The target is an HMA (heavy-metal-associated) domain-containing protein from Verrucomicrobiaceae, or possibly a single domain of it. Its binding site spans a helical face rich in charged residues, the neighbouring strands and several loops. The binder is a nanobody.

Target sequence: MIPGWYRLFLLLLGTLLLQACRSGPTEPEIPYPTGAQVLQADGMRCDRCERDIEATLMRLEGVEWTRAERELGQVAYTGTVRKEDVVIAIRELGYEVTE

Starting nanobody: QVQLVESGGGLVQAGGSLRLSCAASGSISSINAMGWYRQAPGKQRELVAAIKSSGRANYADSVKGRFTISRDNAKNTVYLQMNSLKPGDTAVYYCNLRDYLTGDYDEYWGQGTQVTVSS

A model of the two together, with the target as the first chain:
């Protein structure tokens, strides 16, 4: 039988590891404007990925403002652009998009 | 490579108006965005207004109807007309330029100009 204190110790270790995995930034460095639409995007591995997405989206008709935050896995934008066109543009760059 | 020169800040009473200007020196591409962000003490820097070289503008909700952003593409200059000012508009206002390239951009910030709105 495993002693009860050993089970508590293992749970604390597991909890600590989960907290460390979740200790990254929780908010963007610059708050998104009210009404910004936010997409979840995976595969941004460096700051160049963020700039690539931002430059690509700013060429879309109807995009007013955009930011990509790789440490949050977020792409935010404003404007009259259709969401589908934003999603397509991000996926064509090679990134995964979820809602 | 690009320098931003800001002007027009100062002290004003609530209900008053100010006009900020920011001129970009140097060569910039045909696809760019210019705008204004502000930061009050102890707060994060936030978008106030931005305008693309195409003329499309975006405003923070807190300034819609009171502030108007405009630009002169021939001079690469952006203007922020601030009307009906409130004490909550007190902040350092920073000019921002993003000059978009294929798959990248260059970003520039002004040194900031103080806007103080007294009650």
């Amino acid at each position: 039988m495993i002693p009860g204190w050993y089970r508590l110790f293992l749970l604390l270790l597991g909890t600590l590891l989960l907290q460390a995995c979740r200790s990254g930034p929780t908010e963007p460095e610059i708050p998104y404007p009210t009404g910004a639409q936010v997409l979840q995007a995976d595969g941004m591995r460096c700051d160049r990925c963020e700039r690539d997405i931002e430059a690509t989206l700013m060429r879309l008709e109807g995009v007013e403002w955009t930011r990509a935050e790789r440490e949050l896995g977020q792409v935010a934008y404003t404007g009259t652009v259709r969401k589908e066109d934003v999603v397509i543009a991000i996926r064509e760059l090679g990134y995964e998009v979820t809602e | 490579q690009v320098q931003l020169v800001e002007s027009g800040g100062g002290l004003v009473q609530a209900g008053g108006s100010l006009r900020l200007s920011c001129a970009a020196s140097g060569s910039i591409s045909s696809i760019n965005a210019m705008g204004w962000y502000r930061q009050a003490p102890g707060k994060q820097r936030e978008l106030v207004a931005a305008i693309k070289s195409s003329g499309r503008a975006n405003y923070a909700d807190s300034v819609k109807g009171r502030f108007t952003i405009s630009r002169d593409n021939a001079k690469n200059t952006v203007y922020l007309q601030m009307n009906s000012l409130k004490p909550g508009d007190t902040a350092v206002y920073y000019c921002n330029l993003r000059d978009y390239l294929t798959g990248d951009y260059d970003e520039y910030w002004g040194q900031g100009t103080q806007v103080t709105v007294s009650s």

Residues are numbered sequentially along each chain, not by an antibody scheme. Every structure and outcome here comes from computational prediction, and no binding has been measured. Each variant is built on the running best, initially the starting nanobody, and compared with it.

## Variant 1: position 104

What does p.Asp104Ala do in the binder's CDR3 loop?

Prediction: Predicted affinity falls sharply. Asp104 lies against the target's Arg48 and forms salt bridges with it and Arg51. Alanine has no charge to offer these arginines, which probably explains why the variant finds no reliable binding position. Asp104 stays.

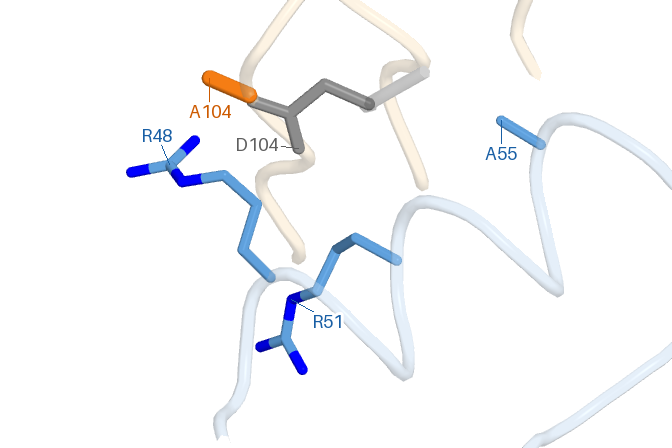
p.Asp104Ala near the target's Arg48, Arg51 and Ala55, with the old side chain gray, the new one orange and target residues blue. These views use one predicted model apiece and draw its polar contacts as dashes; the discussion ignores those that don't recur across predictions.

## Variant 2: positions 102 and 103

How does CDR3 respond to p.Thr102Asp/p.Gly103His?

Prediction: Predicted binding is essentially unchanged. Asp102, like the threonine, only grazes the target's Arg59. His103 makes a hydrogen bond to the target's Asp52 that glycine lacks. Elsewhere, binder Asn58 settles against target Trp65, while binder Arg98 stops packing against target Arg67. Gains and losses may cancel, and neither change is kept.

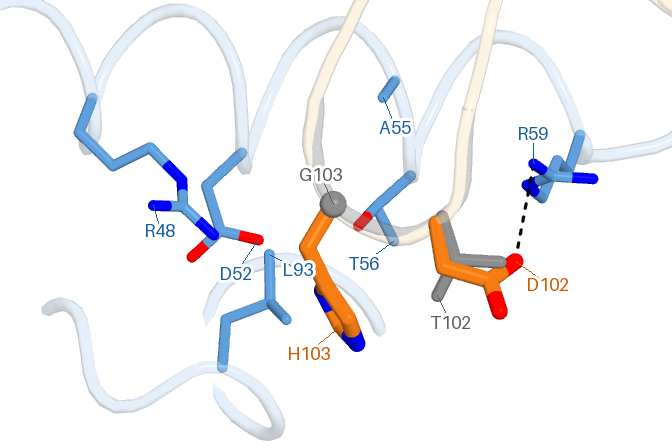
p.Thr102Asp/p.Gly103His beside the target's Arg48, Asp52, Ala55 and Arg59.

## Variant 3: position 104

What follows from p.Asp104Asn, which swaps an acid for its amide?

Prediction: The modelled interaction gets weaker, and its geometry becomes uncertain. Asparagine resembles aspartate in shape and can hydrogen-bond, but cannot form salt bridges with the target's Arg48 and Arg51. The charge itself seems to matter, and the running best stands.

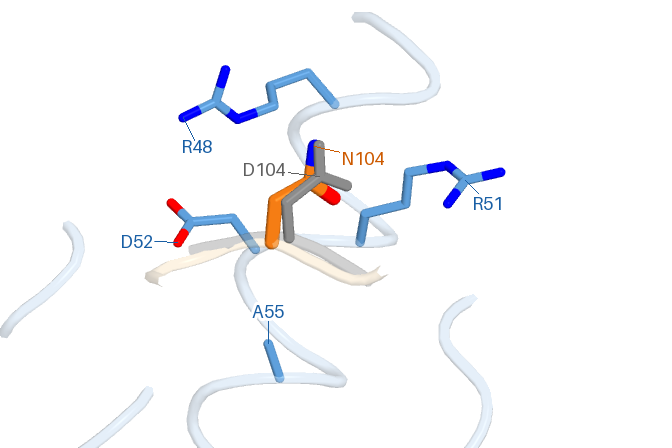
p.Asp104Asn with the target's Arg48, Arg51, Asp52 and Ala55.

## Variant 4: positions 101 and 103

What happens when p.Leu101Ile/p.Gly103Ile puts isoleucines into CDR3?

Prediction: Predicted binding is greatly reduced, with no dependable placement on the target. In the running best, Leu101 hydrogen-bonds through its backbone to the target's Arg59, and Gly103 skims the helical face. Isoleucine might crowd the loop or alter its shape, but the two effects cannot be separated. Both changes are dropped.

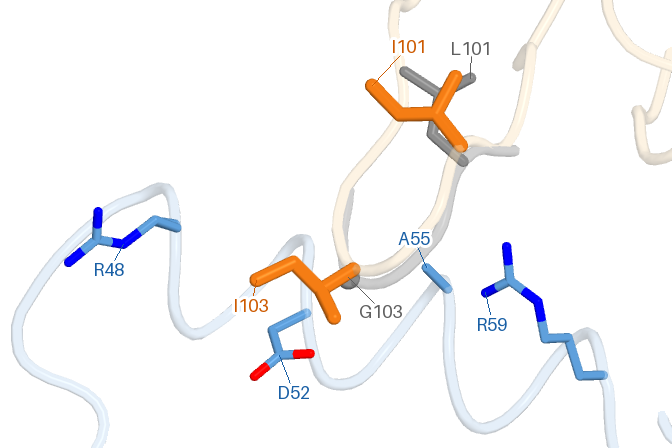
p.Leu101Ile/p.Gly103Ile near the target's Arg48, Asp52, Ala55 and Arg59.

## Variant 5: positions 101 and 105

How does p.Leu101Ile/p.Tyr105Lys fare?

Prediction: Predicted affinity falls, and the variant has no clear docking position. Binder Tyr105 rests against the target's Arg51 and Glu54 and hydrogen-bonds to the glutamate. Lysine gives up the ring and brings positive charge near that arginine. Ile101 may also contribute by disturbing the backbone bond to target Arg59. Neither is kept.

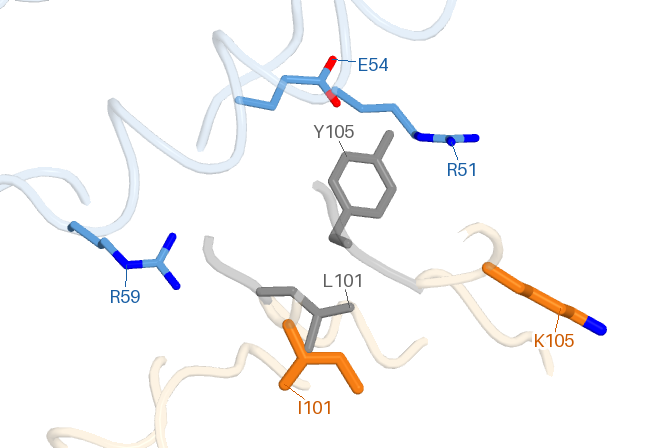
p.Leu101Ile/p.Tyr105Lys laid onto the earlier design's pose, with the target's Arg51, Glu54 and Arg59.

## Variant 6: position 54

What is the effect of p.Ser54Arg in CDR2?

Prediction: Predicted binding is improved. Neither serine nor arginine makes a lasting contact with the target, so direct contacts do not explain the gain. Nearby, binder Arg56 trades its packing against target Glu64 for a backbone hydrogen bond to it, suggesting an indirect effect on the loop. This variant becomes the running best.

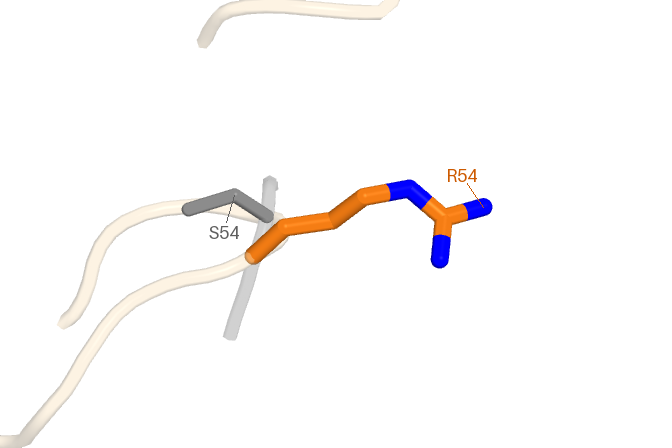
p.Ser54Arg, with no target residue close enough to be drawn.

## Variant 7: positions 33 and 100

What comes of p.Ala33Ile/p.Tyr100Ile, in CDR1 and CDR3?

Prediction: The modelled interaction gets much weaker. Ile33 presses against the target's Met58, which alanine only brushes. Ile100 keeps the tyrosine's contact with target Ala55 but loses Met58.

The wider interface shifts too. Binder Arg98 exchanges its salt bridge with target Glu54 for a hydrogen bond to the backbone of target Thr66. The target's Arg67 loses its hydrogen bond with binder Tyr37 and pairs with binder Glu107. These new contacts apparently do not make up for the old ones, and the pair is set aside.

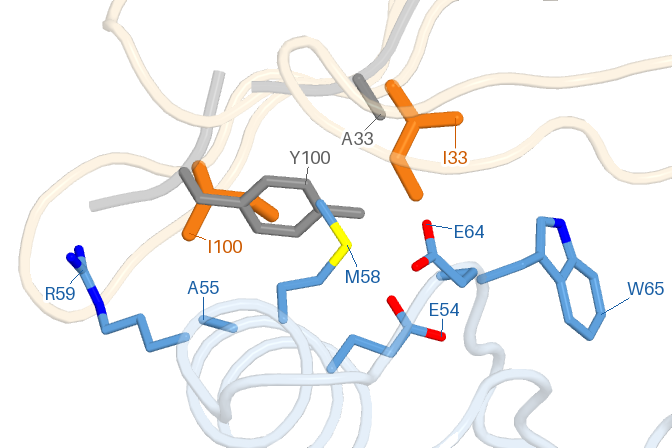
p.Ala33Ile/p.Tyr100Ile around the target's Glu54, Ala55, Met58 and Trp65.

## Variant 8: positions 50 and 98

What does p.Ala50Gly/p.Arg98Glu do to CDR2 and CDR3?

Prediction: Predicted affinity falls steeply, leaving no trustworthy model of the complex. Binder Arg98 forms a salt bridge with target Glu54 while sitting close to target Arg67. Glutamate could relieve repulsion from that arginine, but would repel Glu54. This is a plausible cause, though glycine at 50 also removes a faint contact with target Trp65. The running best stays.

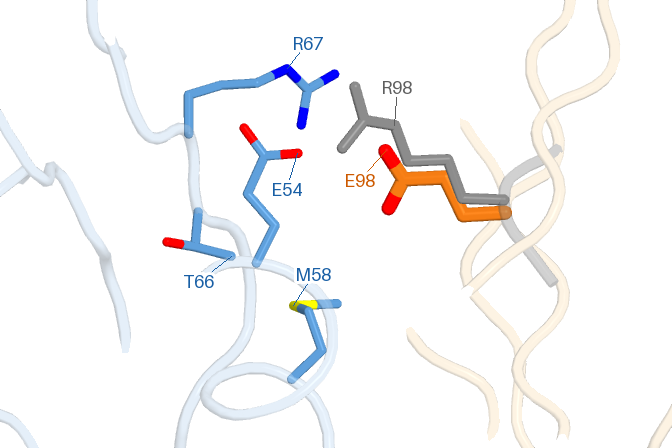
p.Ala50Gly/p.Arg98Glu overlaid on the earlier design's pose, showing position 98 with the target's Glu54, Met58, Thr66 and Arg67.

## Variant 9: positions 59 and 100

How does the binder respond to p.Tyr59Gln/p.Tyr100Phe?

Prediction: Predicted binding is strongly reduced, and no convincing arrangement emerges. Tyr59 in CDR2 has only light contact with the target's Pro33 and Thr34. Tyr100 lies against the target's Ala55 and Met58, and phenylalanine keeps its ring, so the contacts do not readily explain the loss. Either the missing hydroxyl or the glutamine could be responsible. Both tyrosines stay.

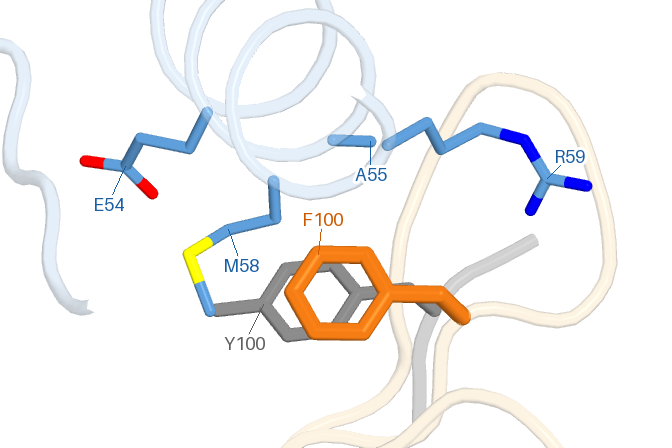
p.Tyr59Gln/p.Tyr100Phe laid onto the earlier design's pose, showing position 100 with the target's Glu54, Ala55, Met58 and Arg59.

## Variant 10: positions 56 and 104

What results from p.Arg56Lys/p.Asp104Gly?

Prediction: The modelled interaction gets weaker. Lys56 in CDR2 preserves the backbone hydrogen bond to target Glu64. Gly104 loses the aspartate's salt bridge with target Arg51 and merely skims the helix. Given the alanine and asparagine variants, the missing charge is the likelier cause. Neither change is carried forward.

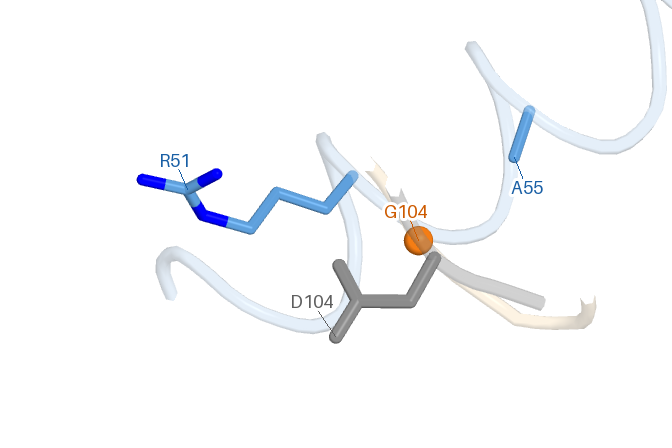
p.Arg56Lys/p.Asp104Gly, showing position 104 beside the target's Arg51 and Ala55.

## Variant 11: positions 52 and 105

What is the outcome of p.Lys52Asn/p.Tyr105Phe?

Prediction: There is a large fall in predicted affinity, with no reliable placement. Lys52 in CDR2 lies along the target's Met58 and hydrogen-bonds to the target backbone at Met58 and Val63. Asparagine may be too short to do the same. Phe105 lacks the hydroxyl for a hydrogen bond to target Glu54. Either loss could matter, and both changes are discarded.

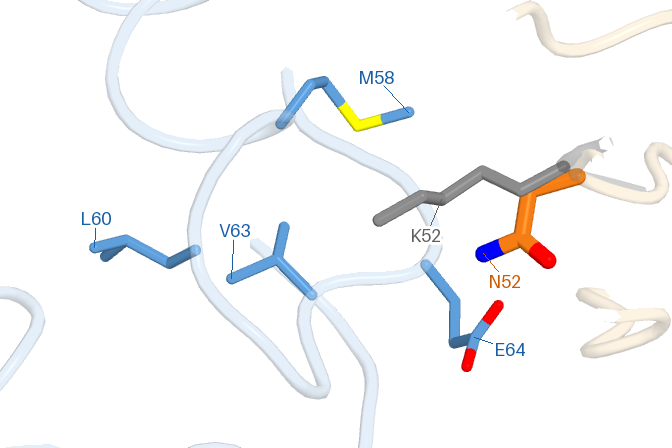
p.Lys52Asn/p.Tyr105Phe overlaid on the earlier design's pose, showing position 52 with the target's Met58, Val63 and Glu64.

## Variant 12: positions 33 and 101

How does p.Ala33Leu/p.Leu101Thr play out in CDR1 and CDR3?

Prediction: Predicted affinity rises. Leu33 reaches further than alanine and packs against the target's Met58, a good hydrophobic match. Leu101 only grazes the target in the running best, whereas Thr101 makes a backbone hydrogen bond to target Arg59. Binder Arg56 and Asn58 also draw against target Glu64, with Asn58 hydrogen-bonding to its backbone.

Neither change can take sole credit, and both enter the new running best. Since threonine branches near the backbone as isoleucine does, branching alone seems not to explain the Ile101 variants.

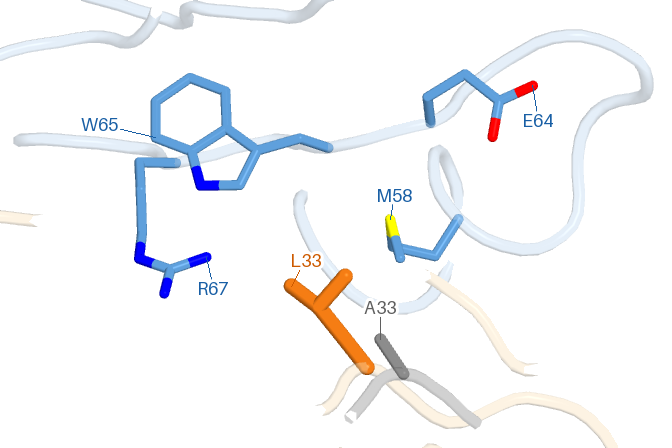
p.Ala33Leu/p.Leu101Thr, showing position 33 with the target's Met58, Glu64, Trp65 and Arg67.

## Variant 13: position 102

What does p.Thr102Asp do on its own?

Prediction: The modelled interaction is about as strong as before. Asp102 now forms a salt bridge with the target's Arg59, which threonine hardly reaches, while binder Lys52 loses its packing against target Glu64. That loss, or the cost of taking charges out of water, may offset the new bridge. Thr102 stays.

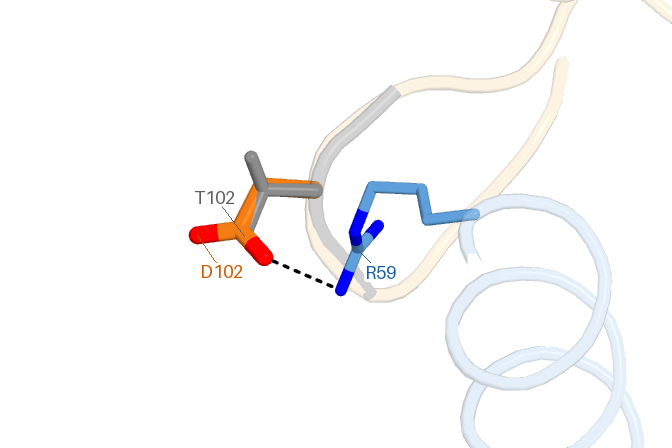
p.Thr102Asp next to the target's Arg59.

## Variant 14: positions 54 and 56

What happens when p.Arg54Tyr/p.Arg56Phe makes CDR2 more aromatic?

Prediction: Predicted binding holds steady. Phe56 keeps both the backbone hydrogen bond and the packing with target Glu64. Tyr54 lacks the arginine's faint contact with that glutamate, and binder Leu33 slips off target Met58. Positive charge appears dispensable at these positions, but the running best is retained.

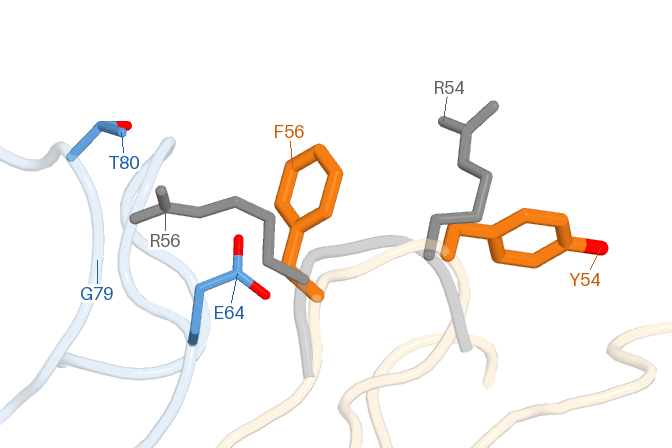
p.Arg54Tyr/p.Arg56Phe near the target's Glu64, Gly79 and Thr80.

## Variant 15: position 31

What is the effect of p.Ile31Lys in CDR1?

Prediction: Predicted binding is reduced by a wide margin, and the docking becomes uncertain. Ile31 nestles against the target's Met58 and Arg59. Lysine probably spoils this hydrophobic contact while placing a positive charge beside the arginine. Ile31 stays.

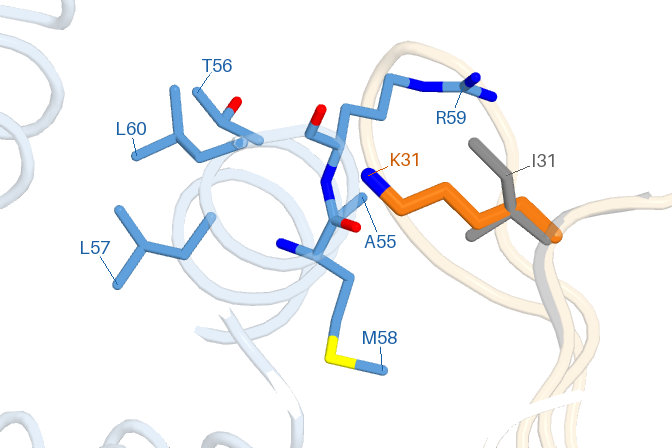
p.Ile31Lys laid onto the earlier design's pose, with the target's Ala55, Met58 and Arg59.

## Variant 16: position 100

How does p.Tyr100Asn fare in CDR3?

Prediction: The modelled interaction gets far weaker, with no dependable binding position. Small, polar asparagine is unlikely to cover the target's Ala55 and Met58 as tyrosine does. This single change shows that position 100 matters in the model, in line with the paired isoleucine and phenylalanine variants. Tyr100 is kept.

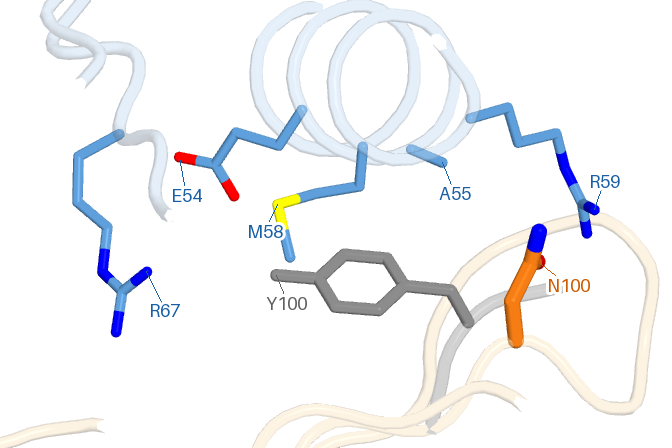
p.Tyr100Asn overlaid on the earlier design's pose, with the target's Glu54, Ala55, Met58 and Arg59.

## Variant 17: positions 52 and 105

What follows from p.Lys52Glu/p.Tyr105Gln?

Prediction: Predicted affinity falls heavily, and no reliable complex forms in the model. Glutamate at 52 cannot donate lysine's hydrogen bonds to the target backbone at Met58 and Val63, and may repel target Glu64. Gln105 removes the ring that rests against the target's Arg51 and Glu54. Their shares of the loss are unknown, and neither is adopted.

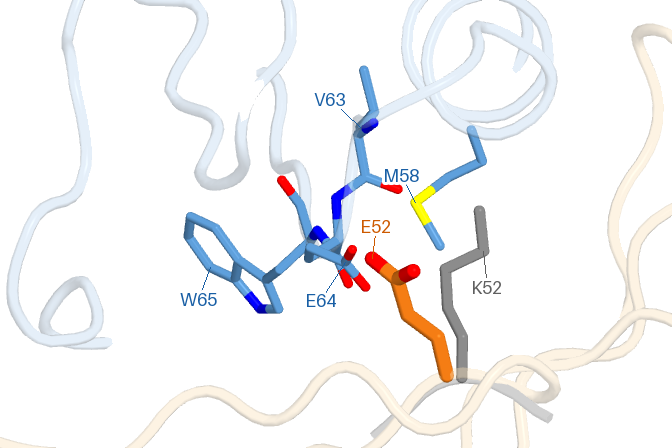
p.Lys52Glu/p.Tyr105Gln laid onto the earlier design's pose, showing position 52 with the target's Met58, Val63, Glu64 and Trp65.

## The overall best

Variant 12 is the best design, carrying p.Ala33Leu/p.Ser54Arg/p.Leu101Thr relative to the start. Its predicted binding is greatly improved, although the modelled interface is only moderately certain.

Final nanobody: QVQLVESGGGLVQAGGSLRLSCAASGSISSINLMGWYRQAPGKQRELVAAIKSRGRANYADSVKGRFTISRDNAKNTVYLQMNSLKPGDTAVYYCNLRDYTTGDYDEYWGQGTQVTVSS

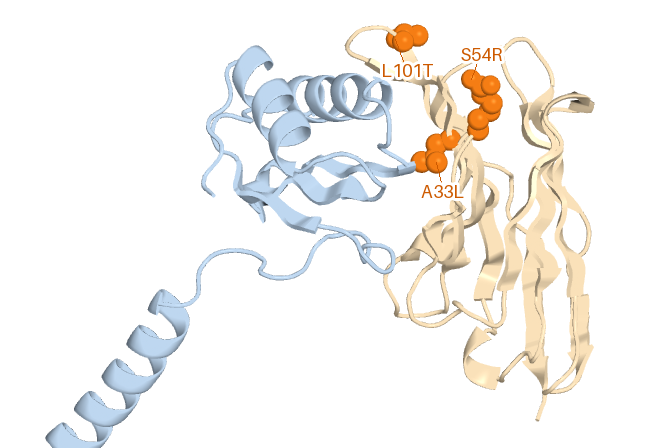
The whole final complex, with the target pale blue, the binder pale orange and the side chains that differ from the start as orange spheres.

## What this target wants

The predictions favor hydrophobic cover around the target's Met58, supplied by binder Ile31, Tyr100 and Leu33. They also favor a negative charge at binder position 104, facing target Arg51. Single changes support Ile31, Tyr100 and Asp104, whereas Leu33 gains only in company with Thr101.

Paired changes suggest keeping binder Lys52 to reach the target backbone, and binder Arg98 and Tyr105 to give target Glu54 a positive partner and a hydrogen-bonding ring. The framework's Tyr37 and Leu47 contact the target's Arg67 and Trp65 respectively, but are untested.

Binder positions 54, 56 and 102 look more tolerant. Arginine is favored over serine at 54 without a steady contact, and an extra salt bridge from 102 brings no predicted gain. The predictions argue against lysine at 31, a small polar residue at 100 and a neutral residue at 104, and less firmly against isoleucine at 101 or any of the replacements tried at 52, 98 and 105.